# Side-chain swaps in a minibinder against a CYTH domain

The surface covered by the binder ran along a helix and the loop after it, across a strand near the N terminus, and out to a separate loop. It belonged to a CYTH domain-containing protein from an unclassified Candidatus Peregrinibacteria organism.

Target sequence: MQEIELKFLEINKEALVKKLTVKKAKKTFEGLMKVAYFDQADGRIKKADELFRLRDIGNGQVEITYKANPRIKDGCKVYDESEVLSENFELLCQILIKAGLKRTIYYEKKRLQYEYDGVKFEIDEHPRIPVFVELEIKNSQKLDQIIKEFDLGEYETSNLSIAKLVATKYKKVKLNGLKFNKKIAKTNFIQ

Starting minibinder, 64 residues: MSLFDRMFFAEQLRYLVAKARVGWFDDKLAENGKLSEEFQAKYERAKRELAETIRELKEEVKAR

Folding the sequences together gives this model.
């Protein structure tokens, strides 16, 4: 079974969250996520179009993921995926670096996640990038209804990865190094 | 068998999203009688994207 992630770009986060709340959607996650990619010094993982990723998923757990053997199946890129859960993002990064790998990309994002009528809404906020929502689409029959119910039709869409989206639409921003400013958190973001 | 039925799911989704976005603007125009200058520009862009999506998907299916 195939799931497609579809991004609606540059949304009004407050308005979307209000609609989700009014419709009694279930909040299923809220947290800061840290994402790091690793490669050997010669860049062989990227050259093979493979991925080695650590992702702090904001609940005390860290995903360690390797995506290998990329190929096209039914018009979509697919991988052989290996993933385990661990703890302590910072120590894991240090371990990989001491083992000889380089951290090639590091960025942070805030994710707010809801589920409504079997559809997962992932509202992602990266520093310096307008907020977008990703929908996981398994069944195209609900798509038109969801776009109408949540007023998503005004927003441009994308099926690109965040790395590709930044490189093509937000060219003045580099994904590597996008971190939230720790001193800014208190009062001004309520407005 | 229709062109749509010959598409992969990802291709069908691209088409249906583009169509749904144009339909959203159609509904807003019908509801309000007019669109703001900003929304009119977005509507014209959505229509162009639908047309381009249809053209691209026809070429992809034909190439198979």
């Amino acid at each position: 079974m195939q799931e497609i992630e579809l991004k609606f770009l540059e949304i009004n986060k407050e308005a979307l969250v209000k609609k989700l709340t009014v419709k009694k959607a279930k909040k299923t996650f809220e947290g800061l996520m840290k994402v790091a990619y690793f490669d050997q010094a010669d860049g062989r993982i990227k050259k093979a179009d493979e991925l080695f990723r650590l992702r702090d998923i904001g609940n005390g757990q860290v995903e360690i993921t390797y995506k290998a053997n990329p190929r096209i199946k039914d018009g979509c890129k697919v991988y052989d995926e290996s993933e385990v859960l661990s703890e302590n993002f910072e120590l894991l990064c240090q371990i990989l670096i001491k083992a000889g790998l380089k951290r090639t990309i590091y960025y942070e994002k805030k994710r707010l996640q809801y589920e409504y009528d079997g559809v997962k809404f992932e509202i992602d906020e990266h520093p310096r990038i307008p907020v977008f929502v990703e929908l996981e689409i398994k069944n195209s029959q609900k798509l038109d209804q969801i776009i109408k119910e949540f007023d998503l039709g005004e927003y441009e869409t994308s099926n690109l990865s965040i790395a590709k989206l930044v490189a093509t639409k937000y060219k003045k921003v580099k994904l590597n190094g996008l971190k939230f400013n720790k001193k800014i958190a208190k009062t001004n973001f309520i407005q | 068998m229709s062109l749509f039925d010959r598409m992969f799911f990802a291709e069908q989704l691209r088409y249906l999203v583009a169509k749904a976005r144009v339909g959203w603007f159609d509904d807003k125009l019908a509801e309000n009688g007019k669109l703001s200058e900003e929304f009119q520009a977005k509507y014209e862009r959505a229509k162009r994207e639908l047309a381009e999506t249809i053209r691209e998907l026809k070429e992809e299916v034909k190439a198979r």

All structures were predicted, and effects on binding were computed from those models rather than measured.

The binder's first helix made most of the starting contacts, while its second supplied salt bridges to target Glu154 and Glu156. Each round altered the parent sequence, meaning the best binder so far.

## Arginine 21 to isoleucine, lysine 42 to glutamine

The first round modeled arginine 21 to isoleucine with lysine 42 to glutamine, and the pair appeared to impair binding severely. Binder Arg21 had hydrogen-bonded to the backbone of target Gly153 and Tyr155, while Lys42 formed a salt bridge with target Glu154. An isoleucine side chain donates no hydrogen bonds and glutamine has no charge, so either loss could have mattered. The variant could not be placed reliably.

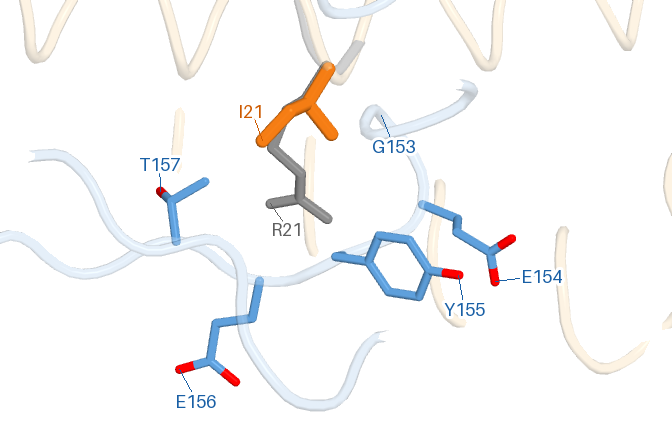
Arginine 21 to isoleucine, overlaid on the parent's pose, with the old side chain gray, the new one orange and target Gly153 through Thr157 blue. Throughout, dashed lines are the polar contacts of just the one model drawn; the text counts only contacts that most of the models share.

## Phenylalanine 8 to tyrosine, arginine 21 to alanine

With phenylalanine 8 to tyrosine and arginine 21 to alanine, the design was predicted to bind far worse. Binder Phe8 had rested against target Asp74 and Gly75. No convincing complex emerged. Alanine cannot replace arginine's hydrogen bonds, a plausible cause, although the added hydroxyl at position 8 could not be excluded.

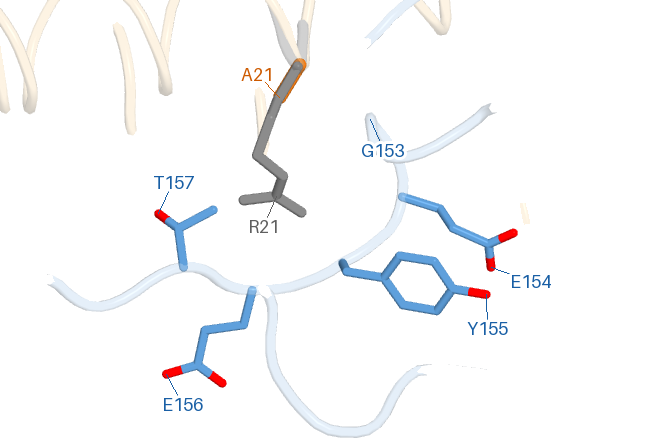
Arginine 21 to alanine, beside target Gly153 through Thr157.

## Phenylalanine 4 to tyrosine, aspartate 27 to valine

Swapping phenylalanine 4 to tyrosine and aspartate 27 to valine decreased predicted affinity relative to the parent sequence. Binder Phe4 had no consistent contact, whereas Asp27 paired with target Lys148. That made the lost charge the likelier explanation, though the variant's position was uncertain.

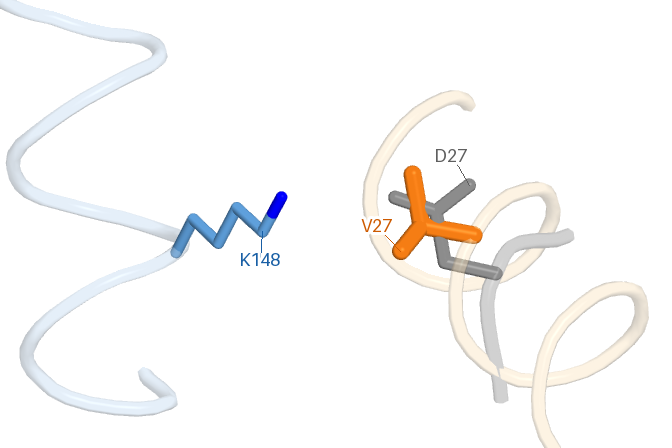
Aspartate 27 to valine, near target Lys148.

## Valine 17 to isoleucine, alanine 20 to aspartate

For valine 17 to isoleucine with alanine 20 to aspartate, computed affinity was much lower. Binder Val17 had nestled against target Leu6, Leu143 and Thr157, and Ala20 against target Asp144. Isoleucine may have crowded the first site, or aspartate repelled the acid at the second. There was no dependable model to distinguish them.

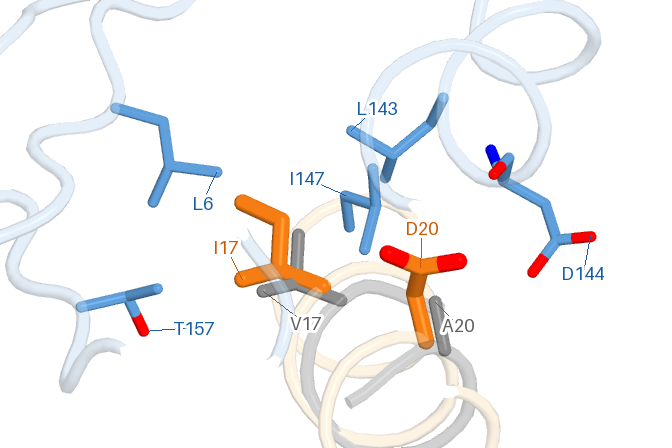
Valine 17 to isoleucine and alanine 20 to aspartate, overlaid on the parent's pose near target Leu6, Leu143 and Asp144.

## Phenylalanine 25 to leucine

Predicted affinity was badly compromised by phenylalanine 25 to leucine. The binder's ring had lain against target Glu154, and without it the binder found no clear seat. Since leucine is also hydrophobic, the ring's flat shape or reach probably mattered.

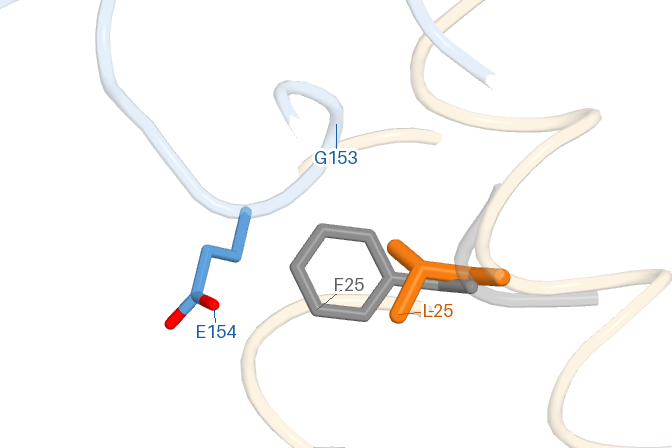
Phenylalanine 25 to leucine, beside target Gly153 and Glu154.

## Alanine 20 to phenylalanine

This round modeled alanine 20 to phenylalanine, which appeared to enhance binding. Alanine had reached only Asp144 on the target helix, but the ring also met Ser140, Leu143 and Ile147. Covering more of that helix's nonpolar surface probably explained the gain, and the swap entered the parent sequence.

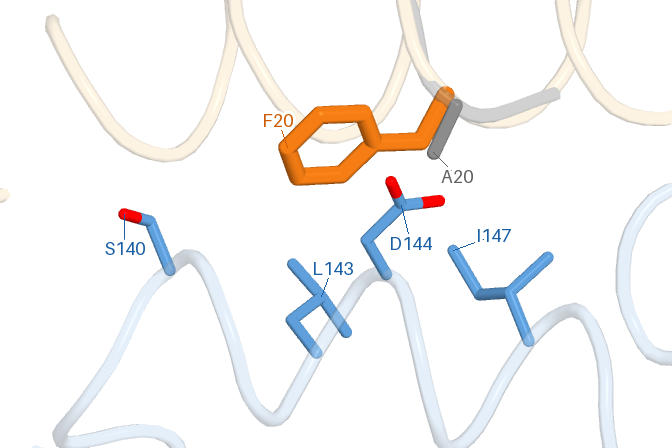
Alanine 20 to phenylalanine, with target Ser140, Leu143, Asp144 and Ile147.

## Phenylalanine 25 to serine

The phenylalanine 25 to serine variant was predicted to bind much worse. In the new parent, binder Phe25 covered target Gly153 as well as Glu154. Small, polar serine offers little packing surface and, like leucine, gave no trustworthy complex, which again suggested a need for the ring.

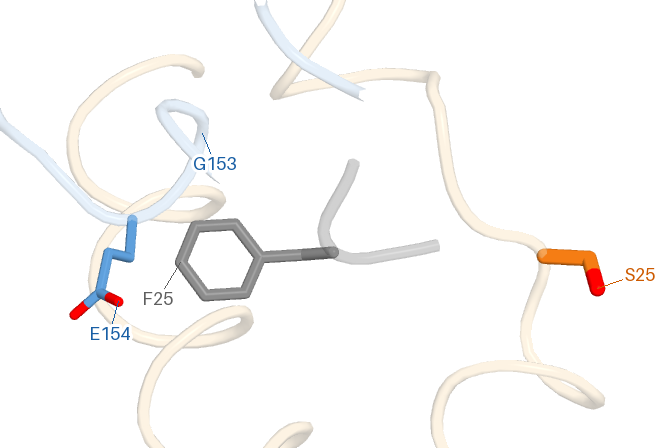
Phenylalanine 25 to serine, overlaid on the parent's pose beside target Gly153 and Glu154.

## Phenylalanine 8 to asparagine, phenylalanine 9 to glycine

Changing phenylalanine 8 to asparagine and phenylalanine 9 to glycine increased predicted affinity. Binder Asn8 still touched target Asp74, though no longer Gly75. Position 9 gave up packing against target Gln2, Ile4 and Lys138, and instead hydrogen-bonded through its backbone to Asp74.

Next door, binder Ala10 gained a backbone-to-backbone hydrogen bond with target Asp74 and contact with Gly75, while binder Arg21 lost its packing against target Gly153. Removing two bulky rings may have let the start of the helix approach the target loop. Both swaps were kept, with their separate contributions unknown.

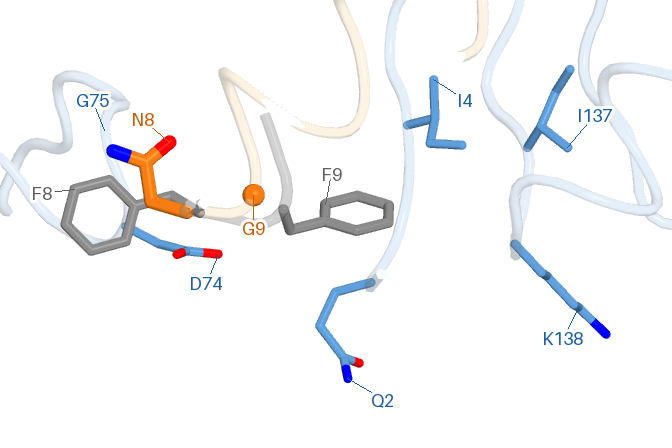
Phenylalanine 8 to asparagine and phenylalanine 9 to glycine, near target Gln2, Ile4, Asp74, Gly75 and Lys138.

## Leucine 13 to glutamine, phenylalanine 39 to leucine

With leucine 13 to glutamine and phenylalanine 39 to leucine, computed affinity was higher. Binder Leu13 had touched target Met1 and Ile4, and glutamine retained only Ile4. On the binder's second helix, Leu39 leaned on target Glu154 as phenylalanine had. These contacts did not explain the gain. Both swaps were carried forward.

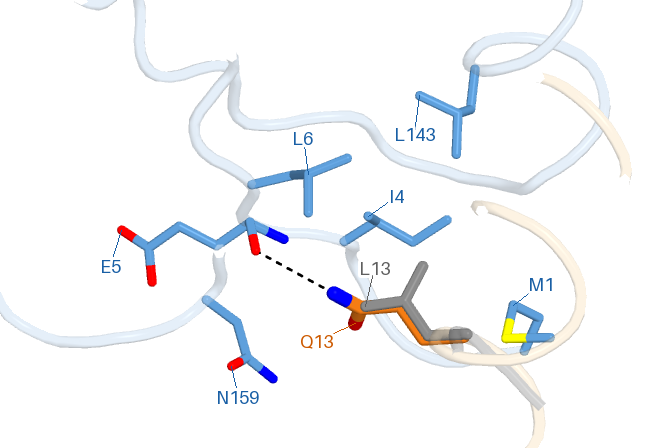
Leucine 13 to glutamine, near target Met1, Ile4 and Leu6.

## Phenylalanine 25 to tryptophan, aspartate 27 to serine

Modeled affinity was compromised by phenylalanine 25 to tryptophan with aspartate 27 to serine. The larger ring kept contact with target Glu154 but not Gly153, and serine gave up the salt bridge to target Lys148. Binder Leu39 also lost its packing on Glu154, and binder Lys42 its salt bridge. Tryptophan may have crowded those neighbors, but neither swap was tested alone.

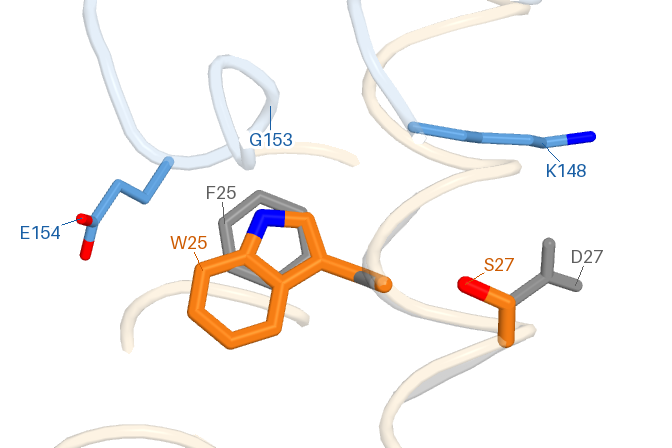
Phenylalanine 25 to tryptophan and aspartate 27 to serine, with target Lys148, Gly153 and Glu154.

## Alanine 10 to glycine, leucine 16 to arginine

Modeled together, alanine 10 to glycine and leucine 16 to arginine appeared to impair binding greatly. Binder Ala10 had held target Asp74 and Gly75, while Leu16 only grazed target Met1 and Ser140. Glycine might have loosened the helix, or arginine fitted poorly at the rim. Without a reliable structure, both remained guesses.

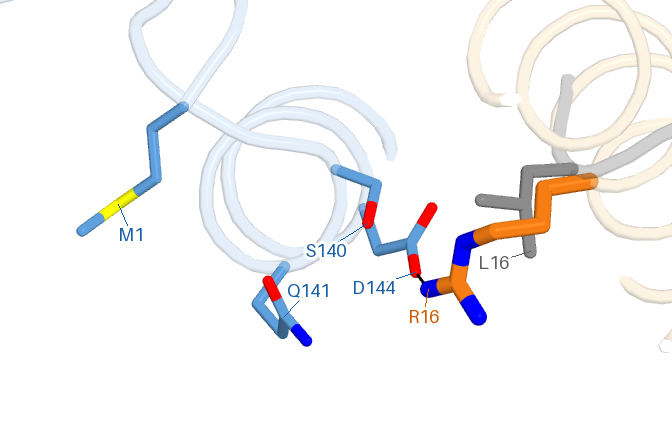
Leucine 16 to arginine, near target Met1, Ser140, Gln141 and Asp144.

## Arginine 21 to glutamine, phenylalanine 25 to methionine

The variant carrying arginine 21 to glutamine and phenylalanine 25 to methionine was predicted to bind worse. Glutamine preserved the hydrogen bonds to the backbone of target Gly153 and Tyr155, while methionine touched target Glu154 but lost Gly153. The cost could have come from the missing ring, or from replacing a charged donor with a neutral one.

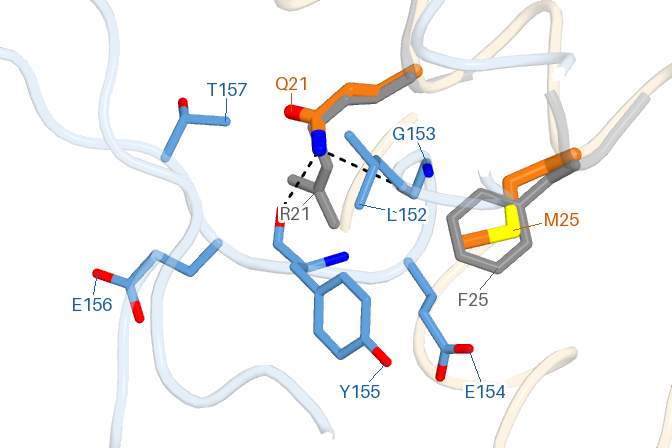
Arginine 21 to glutamine and phenylalanine 25 to methionine, along target Leu152 through Thr157.

## Glutamine 12 to histidine, leucine 39 to lysine

Swapping glutamine 12 to histidine and leucine 39 to lysine decreased computed affinity. Binder position 12 lost a glancing contact with target Met1. Lysine at 39 only brushed target Glu154 and formed no salt bridge, so it seemingly surrendered leucine's packing for little return. The histidine may also have contributed.

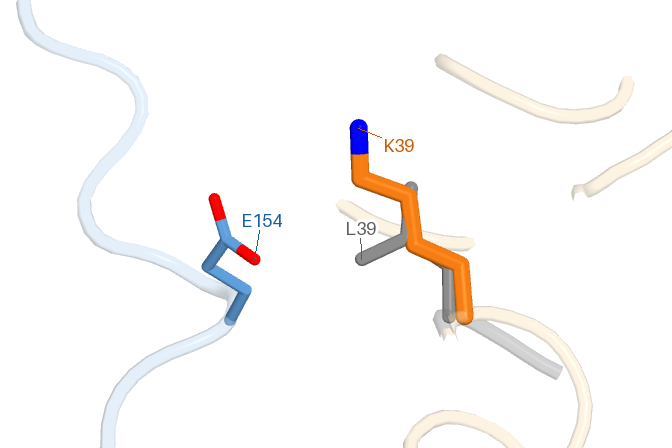
Leucine 39 to lysine, beside target Glu154.

## Arginine 21 to glutamate, lysine 28 to alanine

For arginine 21 to glutamate with lysine 28 to alanine, predicted affinity was far lower. Binder Lys28 had formed a salt bridge with target Asp151, which alanine cannot do. Glutamate at 21 also replaced a hydrogen-bond donor with a negative charge beside an acidic target loop. Both changes looked unfavorable, though the binder's placement was unresolved.

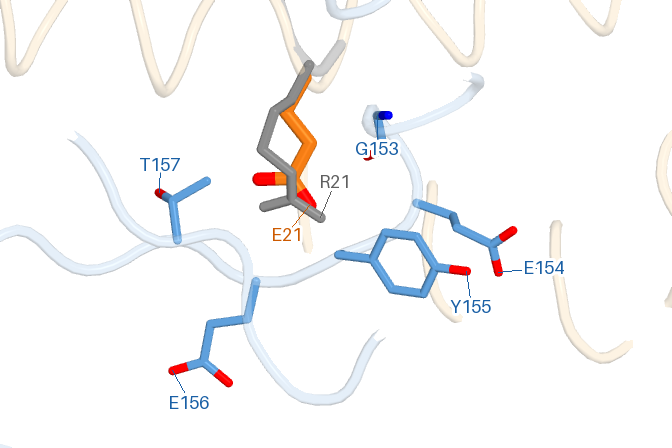
Arginine 21 to glutamate, overlaid on the parent's pose beside target Gly153 through Thr157.

## Glutamine 12 to glutamate, valine 17 to serine

Expected affinity was severely compromised by glutamine 12 to glutamate with valine 17 to serine. Binder Gln12 had been peripheral, whereas Val17 sat against target Leu6 and Thr157. Losing that nonpolar packing was the more plausible cause, but no credible complex was available to check it.

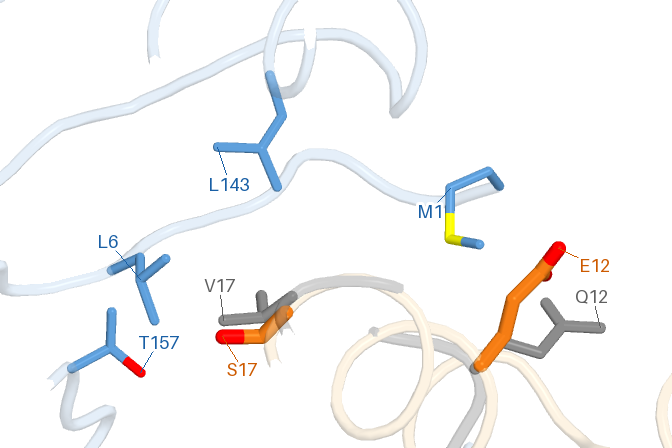
Glutamine 12 to glutamate and valine 17 to serine, overlaid on the parent's pose near target Met1, Leu6, Leu143 and Thr157.

## Phenylalanine 25 to tyrosine, lysine 42 to valine

This round modeled phenylalanine 25 to tyrosine with lysine 42 to valine, and binding appeared to suffer heavily. Both original binder residues had engaged target Glu154. Valine cannot form lysine's salt bridge, and tyrosine's hydroxyl may have lacked room. The variant did not settle into a reliable pose, and the two effects could not be separated.

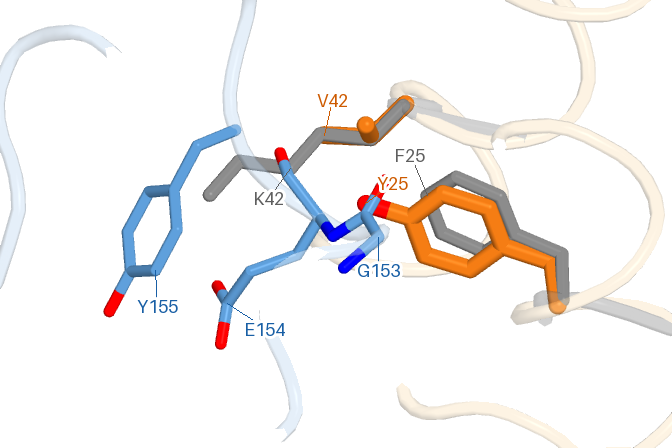
Phenylalanine 25 to tyrosine and lysine 42 to valine, overlaid on the parent's pose beside target Gly153, Glu154 and Tyr155.

## Tryptophan 24 to serine

With tryptophan 24 to serine, the design was predicted to bind far worse. Binder Trp24 had spanned target Ile147, Lys148, Asp151, Gly153 and Glu154, and hydrogen-bonded to Asp151. Serine is too small to cover that junction of helix and loop, and the binder could no longer be positioned with confidence, consistent with losing an anchor.

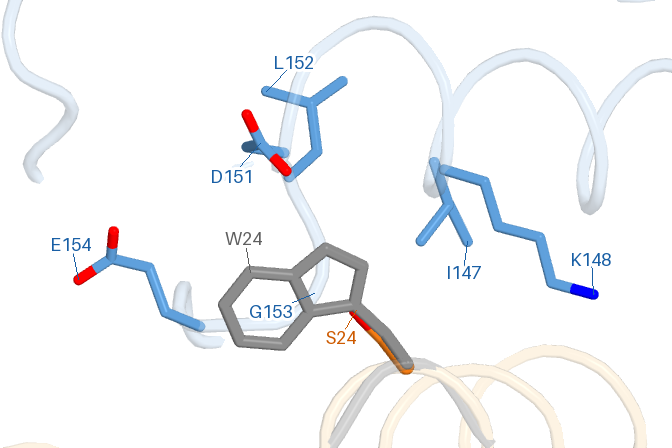
Tryptophan 24 to serine, overlaid on the parent's pose among target Ile147, Lys148, Asp151, Gly153 and Glu154.

## Glutamine 13 to methionine

After swapping glutamine 13 to methionine, predicted affinity roughly matched that of the parent sequence. Both side chains lay against target Ile4, suggesting that this contact was fairly indifferent to polarity. The parent kept glutamine.

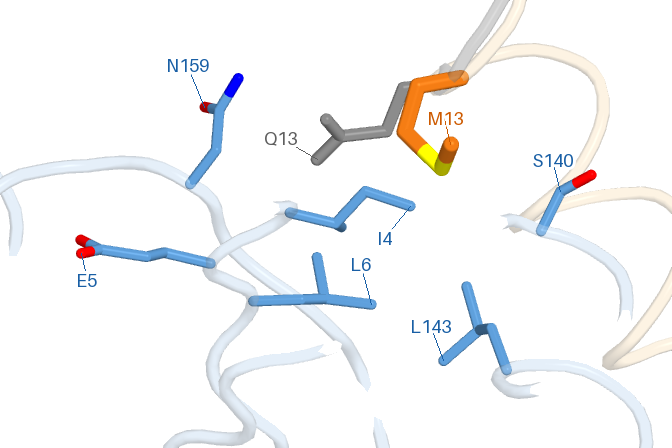
Glutamine 13 to methionine, near target Ile4, Glu5 and Leu6.

## The resulting design and the target's preferences

The best design combined alanine 20 to phenylalanine, phenylalanine 8 to asparagine, phenylalanine 9 to glycine, leucine 13 to glutamine and phenylalanine 39 to leucine. It was predicted to bind far better than the start, with a confidently modeled interface.

Final sequence: MSLFDRMNGAEQQRYLVAKFRVGWFDDKLAENGKLSEELQAKYERAKRELAETIRELKEEVKAR

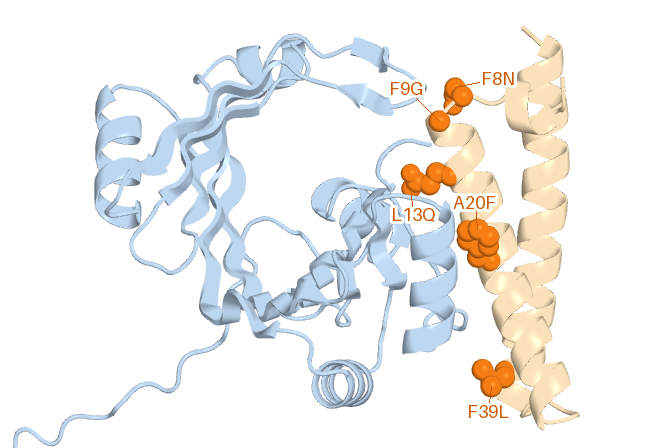
The whole final complex, with the target pale blue, the binder pale orange and side chains that differ from the start as orange spheres.

The predictions favored an aromatic core on the binder's first helix: Phe20 against the target helix, Trp24 at its junction with the loop, and Phe25 over target Gly153 and Glu154. Single swaps supported all three, and no variant that replaced Phe25 matched its parent.

The remaining evidence came mostly from paired swaps and was less certain. The models favored a compact nonpolar valine at binder position 17, arginine at 21 to bond with the target backbone, and binder Asp27, Lys28 and Lys42 opposite target Lys148, Asp151 and Glu154, respectively. They preferred binder Asn8 and Gly9, followed by Ala10, to bulky rings near target Asp74. Leucine served at binder position 39, and position 13 accepted glutamine or methionine. They argued against shrinking the aromatic core, making position 17 polar, removing the salt bridges, or placing acids at binder positions 20 and 21, which faced an already acidic surface.